Scientist: The target is an SH3 domain-containing protein from Enterobacterales: MKALIILLLSFSPMISHAEDYCSSVSDKADTERAIIPSSDSGYKVSGKGRAYFYSAPDEKCAIKNLFIIPGDLVNASADYNNYTYIMYFTKDGKDVEGWVKSNQLTPTGTGIGPSDNN

The starting nanobody, numbered sequentially along its chain, is: QVQLVESGGGLVQAGGSLRLSCAASGRTFITNARGWFRQAQGKEREFVATINLNNGNTYYTNSVKGRFTISRDDATNTVYLQMNSLKPEDTAIYYCAARDGLYDEVGLDPDDYNYWGQGTQVTVSS

Here is the predicted structure of the unmutated complex.
């Protein structure tokens, strides 16, 4: 019997890396997320403490040291699994985007484009 | 992501000098610190020097103060470690690391850093 089974086992472990896990969660979120209309996109960081960015909407996917703080204004585009995908602009106009826990965000009642709630 | 590439390691006699370089590429604009760490054989990785990219402040472990200087070149996104008066106890693999952050807070613990280079060997012979 050939060692083909051993070769297949050699290639399998790459999926177990944390980056691979979070990429698969992100892919699933991309197909299943609930879209936030641009007219409702205004949010602020609320509550106490730091609001960390996540590379995918999962507890294991936090980005160390990358956070925003209460009072920061963001634009939200999607919800998934108690995470909200947001965009935050730095002072020099660069954009930072990622998932943030939904319970750390509060709507401002503003957004981009017409206010459609008549 | 951020990629880091170290260069400038090698073999040098005690009392000599080396300059390490760490070139960064990728989404570096969200990083707020670049640091150097080292690991000698059989020891834990230890802090050597860090530079806060937002305010320019530098930090050194006590055993290298006055001998090592960290600096940066804004145009090339490169950080340097000038190592003078080298001693055999400076022998180690030297790693460049980068820390994410949108604010001025930086840490000196290896666990505080997000991205790591592959390392460059520095060997100081007596």
């Amino acid at each position: 019997m050939k060692a083909l089974i051993i070769l297949l086992l050699s290639f399998s472990p790459m999926i177990s890396h944390a980056e691979d896990y979070c990429s698969s969660v992100s892919d699933k979120a991309d197909t299943e997320r609930a879209i936030i209309p641009s007219s409702d996109s205004g949010y602020k960081v609320s509550g106490k403490g730091r609001a960390y960015f996540y590379s995918a909407p999962d507890e294991k996917c936090a980005i160390k040291n990358l956070f925003i703080i209460p009072g920061d204004l963001v634009n939200a585009s999607a919800d998934y699994n108690n995470y909200t995908y947001i965009m935050y602009f730095t002072k020099d106009g660069k954009d930072v985007e990622g998932w943030v826990k939904s319970n750390q965000l509060t709507p401002t009642g503003t957004g981009i484009g017409p206010s459609d709630n008549n | 992501q951020v990629q880091l590439v170290e260069s400038g390691g090698g073999l040098v006699q005690a009392g000599g000098s080396l300059r390490l370089s760490c070139a960064a590429s990728g989404r570096t604009f969200i990083t707020n610190a670049r640091g150097w760490f080292r690991q000698a054989q059989g020891k834990e990785r230890e802090f050597v020097a860090t530079i806060n990219l937002n305010n320019g402040n530098t930090y050194y472990t006590n055993s290298v103060k006055g001998r090592f200087t960290i600096s940066r070149d804004d145009a090339t996104n490169t950080v340097y470690l000038q190592m003078n008066s080298l001693k055999p106890e400076d022998t180690a693999i030297y790693y460049c690391a980068a820390r994410d952050g949108l604010y001025d807070e930086v840490g000196l613990d290896p666990d505080d850093y997000n991205y790591w280079g592959q390392g460059t060997q520095v060997t100081v012979s007596s």

Colleague: Every structure and change in binding here is predicted, not measured.

Scientist: The first candidate has tyrosine in place of the nanobody's Phe29, glutamine for Arg99, arginine for Leu102 and threonine for Asp111. What does that do to the interaction?

Colleague: It is predicted to loosen it, so the starting design remains the running best. Originally, Phe29 rests against target Lys94, Arg99 hydrogen-bonds to target Asn65, Asp111 makes a backbone hydrogen bond to target Lys64, and Leu102 sits on target Leu66 and Tyr88. The variant has no reliable pose. Arginine's charge may suit that hydrophobic patch poorly, but no mutation is isolated.

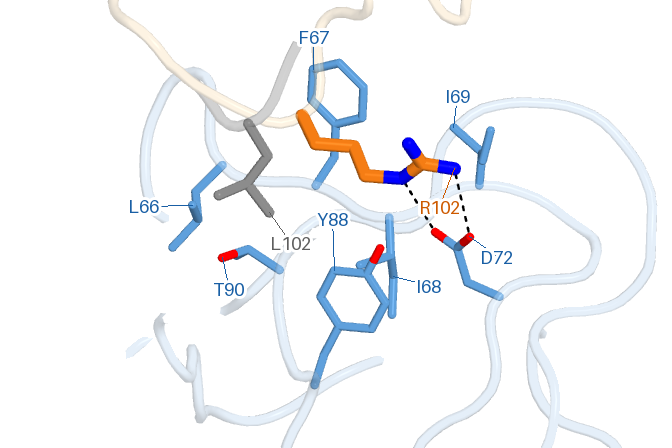
Arginine in place of Leu102 near target Leu66 and Tyr88, with the old side chain gray, the new one orange and target residues blue. Each close-up shows one of several predicted models, with close polar atoms joined by dashes; the text follows the consensus of the predictions, so the two can differ.

Scientist: What's the binding outcome of serine in place of Phe29, isoleucine for Asp100 and glutamate for Asp109?

Colleague: A large predicted improvement, and all three carry forward. In CDR3, Asp100 only grazes the target, whereas Ile100 nestles against target Asn65 and Leu66. Leu102 also gains target Val96. Ser29, in CDR1, merely brushes target Lys94, and position 109 makes no lasting contact either way. Removing a charge beside a leucine plausibly helps, though the credit belongs to the set.

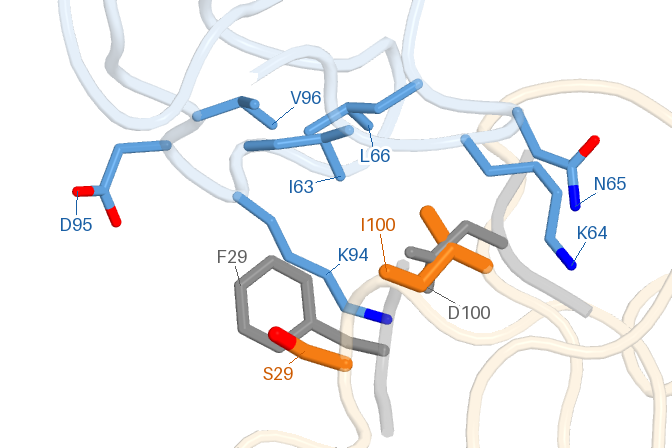
Isoleucine in place of Asp100 and serine in place of Phe29, with target Asn65, Leu66 and Lys94.

Scientist: Does arginine in place of Asn32 outperform the running best?

Colleague: No, predicted performance is on par, and Asn32 stays. This CDR1 asparagine has no stable contact. Arginine forms a salt bridge with target Asp92 but approaches the positive target Lys94, so attraction and repulsion may cancel. Elsewhere, Ile30 gains target Leu66 and Tyr103 picks up target Ile69, while Ile100 loses target Asn65.

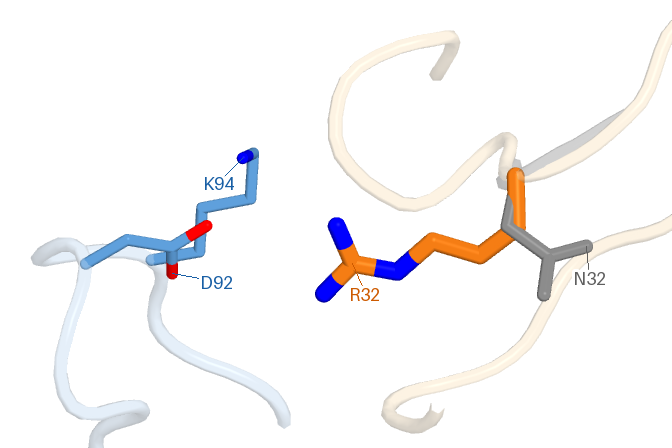
Arginine in place of Asn32 near target Asp92 and Lys94, with the old binder laid onto the new pose.

Scientist: Say what alanine in place of Gly107 does to the interaction.

Colleague: It tightens the modelled interaction, and Ala107 joins the running best. Neither residue holds a target contact. Ile30 gains target Leu66 and Tyr103 gains target Ile69, while Ile100 leaves target Asn65 and Leu66. The previous candidate makes the same gains without improving, so contacts don't explain this well. Alanine, being less flexible, may steady CDR3.

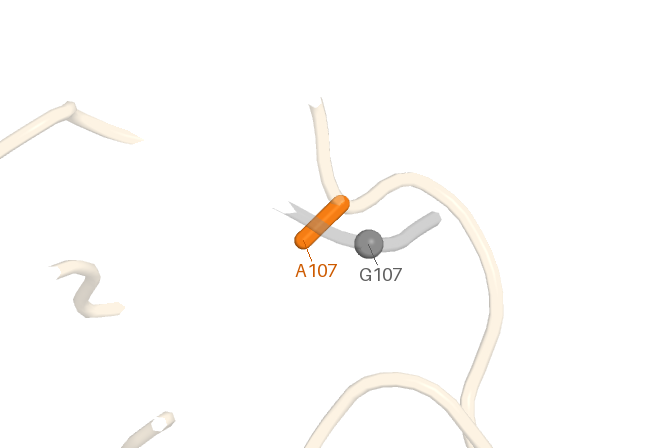
Alanine in place of Gly107, with no target residue close enough to draw.

Scientist: What's the outcome of threonine in place of Ser29, asparagine for Glu105 and arginine for Asn114?

Colleague: A large reduction in predicted binding, so none is kept. In the running best, Ser29 skims target Lys94, Glu105 forms a salt bridge with target Arg50, and Asn114 hydrogen-bonds to target Asn65 and the backbone of target Lys64. The new pose is uncertain, but losing the negative charge and bringing arginine near a lysine could both hurt.

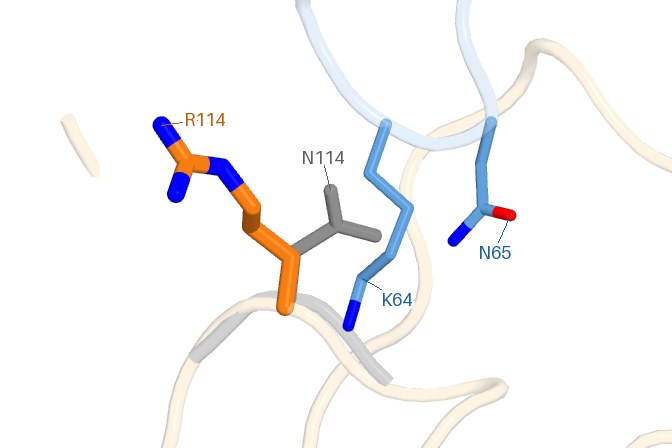
Arginine in place of Asn114 near target Lys64 and Asn65, laid onto the earlier design's pose.

Scientist: Does a candidate with tyrosine in place of Leu102, isoleucine for Tyr103 and glutamate for Tyr113 beat the running best?

Colleague: No, it is predicted to fall far short and is dropped. Leu102 fits against target Leu66, Tyr88 and Val96. Tyr103 lies on target Phe67 and Ile69 and hydrogen-bonds to target Asp72, while Tyr113 has a backbone hydrogen bond to target Lys64. No dependable pose emerges, though isoleucine cannot supply that bond to the aspartate, and tyrosine may crowd the leucine's site.

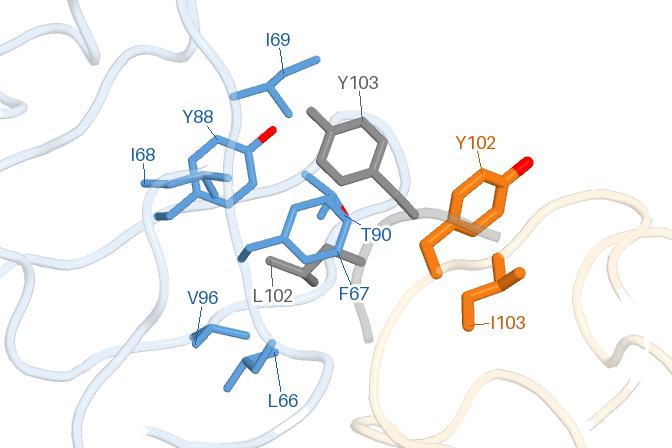
Tyrosine in place of Leu102 and isoleucine in place of Tyr103 near target Leu66, Phe67, Ile69 and Tyr88, laid onto the earlier design's pose.

Scientist: What does serine in place of Ala33 do to the interaction?

Colleague: It loosens it in the prediction, so Ala33 stays. Neither residue at this CDR1 position engages the target steadily, leaving the loss unexplained by contacts.

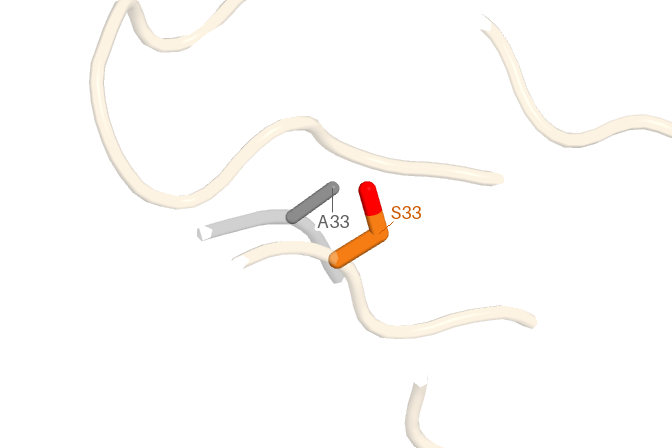
Serine in place of Ala33, with no target residue near enough to show.

Scientist: What's the binding outcome of glutamine in place of Asn114?

Colleague: A steep predicted reduction, with no trustworthy pose, so Asn114 remains. Glutamine offers the same amide one carbon farther out. The hydrogen bonds to target Lys64 and Asn65 therefore seem to need asparagine's exact reach.

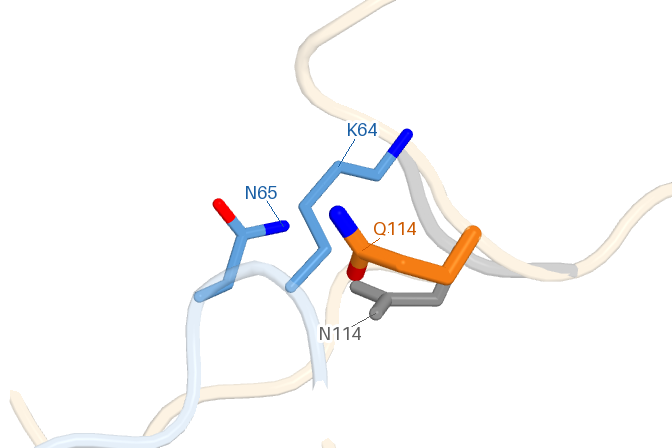
Glutamine in place of Asn114 near target Lys64 and Asn65, laid onto the earlier design's pose.

Scientist: Do leucine in place of Ile30, valine for Thr31, arginine for Asn32 and serine for Ala33 together outperform the running best?

Colleague: Yes, they are predicted to, and all four carry forward. Leu30 covers target Leu66 and Val96, just as Ile30 does. The other three have no lasting contact before or after, so Arg32 lacks its earlier salt bridge. Contacts don't account for the gain. Singly, on earlier designs, Arg32 is neutral and Ser33 unfavorable, so perhaps the combination reshapes CDR1, or the other two mutations compensate.

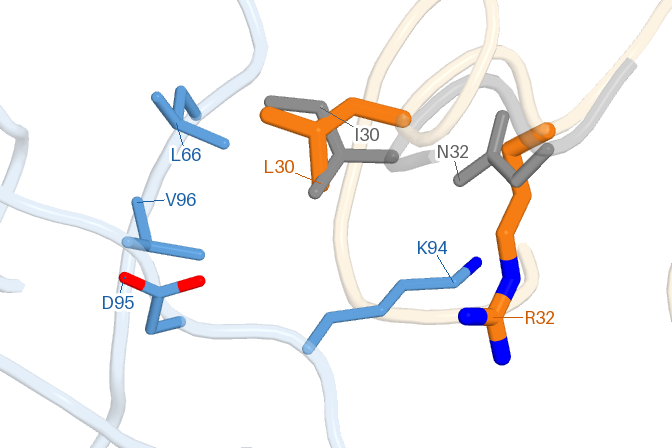
Leucine in place of Ile30 and arginine in place of Asn32, with target Leu66, Lys94 and Val96.

Scientist: Say what serine in place of Gly101 does to the interaction.

Colleague: It greatly loosens the computed interaction, so glycine stays. Gly101 lightly touches target Asn65 and Leu66, and serine brushes only the asparagine. Ile100 regains target Leu66, but Tyr103 loses both target Ile69 and its hydrogen bond to target Asp72. Glycine may allow a backbone shape that positions the tyrosine.

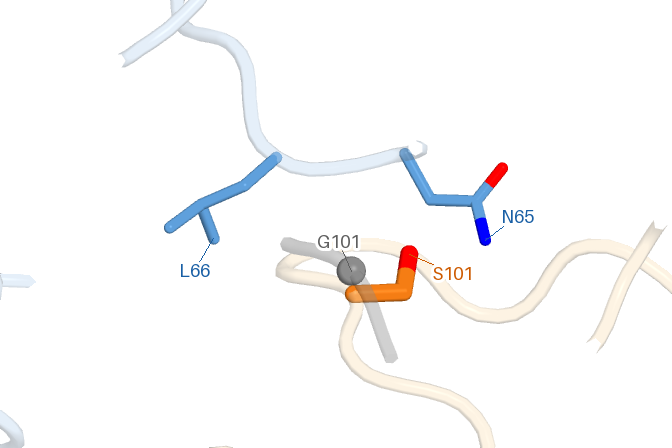
Serine in place of Gly101 beside target Asn65 and Leu66.

Scientist: What's the outcome of tryptophan in place of Leu102, tyrosine for Glu105 and threonine for Asn114?

Colleague: A sharp reduction in expected binding, and none is retained. The mutations alter the leucine on the target's hydrophobic patch, the partner of target Arg50 and the amide bonding to target Lys64 and Asn65. With the pose unresolved, their effects can't be separated.

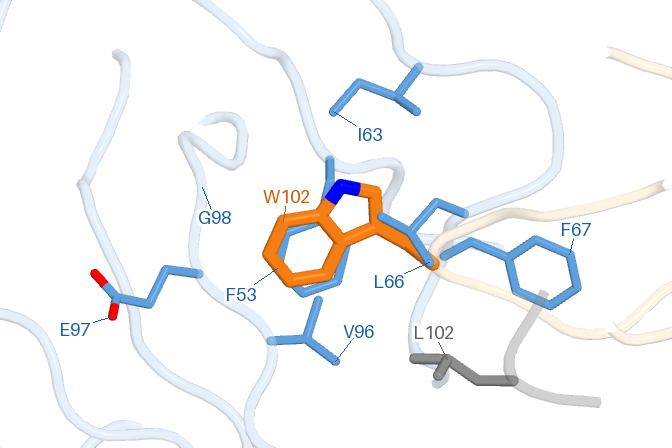
Tryptophan in place of Leu102 near target Phe53, Leu66 and Val96, laid onto the earlier design's pose.

Scientist: Does glycine in place of Glu105 outperform the running best?

Colleague: No, it underperforms badly in the prediction, and Glu105 stays. The salt bridge to target Arg50 disappears with no contact replacing it. That points to the charge pair mattering, although glycine may also make CDR3 floppier.

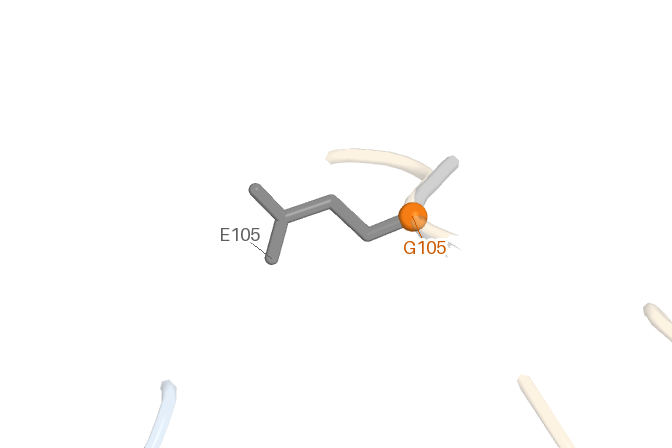
Glycine in place of Glu105, with the old binder laid onto the new pose and no target residue close enough to draw.

Scientist: What does tryptophan in place of Leu102 do by itself?

Colleague: It loosens predicted binding severely, so Leu102 is kept. Leucine fits against target Leu66, Tyr88 and Val96, whereas tryptophan yields no credible pose. Hydrophobicity alone seems insufficient here. The site probably limits size, consistent with the arginine and tyrosine candidates.

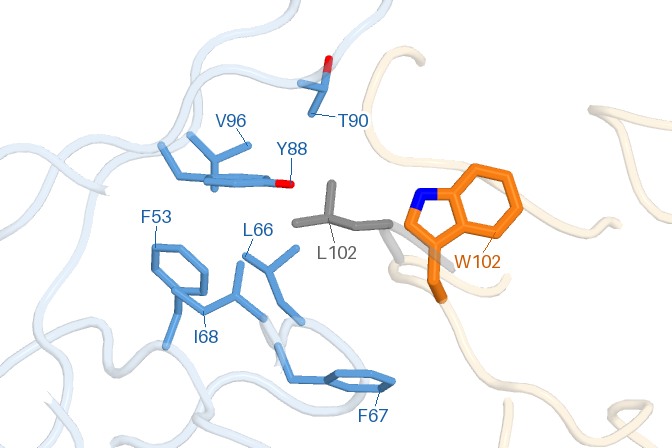
Tryptophan in place of Leu102 near target Leu66, Tyr88 and Val96, laid onto the earlier design's pose.

Scientist: What's the binding outcome of histidine in place of Tyr103, asparagine for Asp111 and glutamate for Asp112?

Colleague: A large predicted reduction, leaving the running best unchanged. Positions 111 and 112 keep their backbone hydrogen bonds to target Lys64 and Asn65, respectively. Histidine retains target Phe67 but loses target Ile69 and Asp72. Its shorter reach is the likeliest cause, though the charge removed at 111 could contribute.

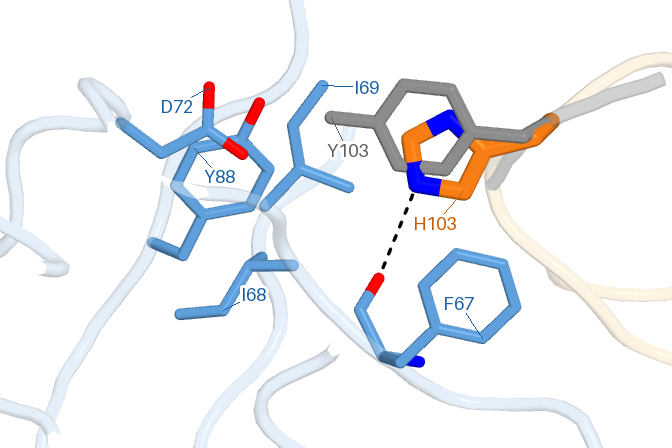
Histidine in place of Tyr103, with target Phe67, Ile69 and Asp72.

Scientist: Do aspartate in place of Ser29, aspartate for Glu105 and threonine for Asn114 beat the running best?

Colleague: No, the modelled binding is far weaker, and all are dropped. Ser29 by now has a backbone hydrogen bond to target Lys94, which Asp29 only grazes. Asp105 keeps the charge but loses target Arg50, perhaps being too short. Thr114 leans on target Lys64 and still bonds to target Asn65, but loses the bond to the lysine's backbone. Arg99 also lets go of target Asn65, and Asp111 of target Lys64.

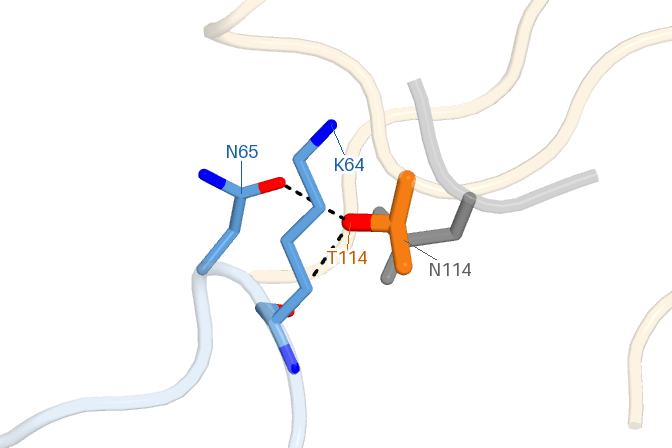
Threonine in place of Asn114 beside target Lys64 and Asn65.

Scientist: Say what tryptophan in place of Tyr113 does to the interaction.

Colleague: Nothing notable; the predicted interaction holds, and Tyr113 stays. Both residues make the same backbone hydrogen bond to target Lys64, which may explain why the ring can change.

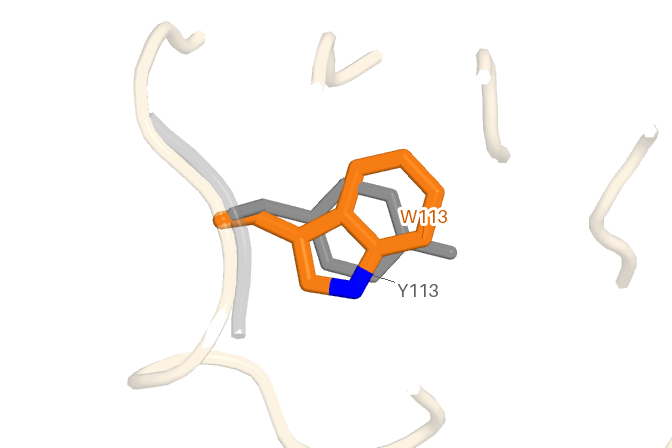
Tryptophan in place of Tyr113, with no target residue close enough to draw.

Scientist: Which design is best overall?

Colleague: The one combining Ser29, Leu30, Val31, Arg32, Ser33, Ile100, Ala107 and Glu109. It has a confidently modelled interface and is predicted to bind far better than the start: QVQLVESGGGLVQAGGSLRLSCAASGRTSLVRSRGWFRQAQGKEREFVATINLNNGNTYYTNSVKGRFTISRDDATNTVYLQMNSLKPEDTAIYYCAARIGLYDEVALEPDDYNYWGQGTQVTVSS

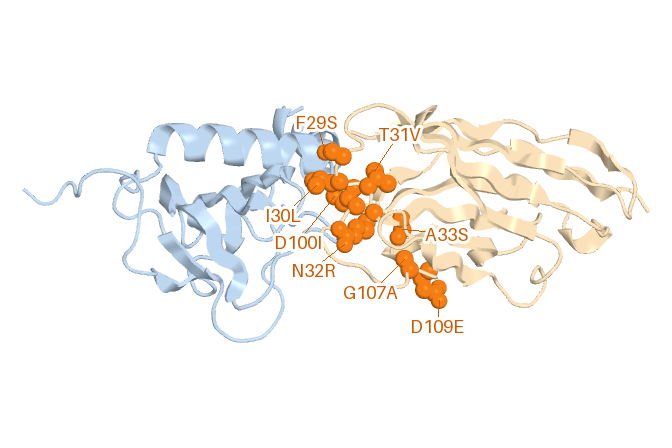
The final complex, with the target pale blue, the binder pale orange and side chains differing from the start as orange spheres.

Scientist: What does this target want from a binder?

Colleague: The predictions favor an interface carried mainly by CDR3. They favor leucine at 102 against target Leu66, Tyr88 and Val96, with an aliphatic residue at 30 sharing that patch. Tyrosine at 103 spans target Phe67, Ile69 and Asp72, and glutamate at 105 reaches target Arg50. The target's Lys64 and Asn65 take hydrogen bonds from Arg99, Asn114 and the backbone-mediated contacts of 111 to 113.

They disfavor extra bulk at 102, replacing Gly101, shortening 103 or 105, and lengthening 114. The predicted gains come from CDR1 and from CDR3 positions around these anchors, with the anchors left intact.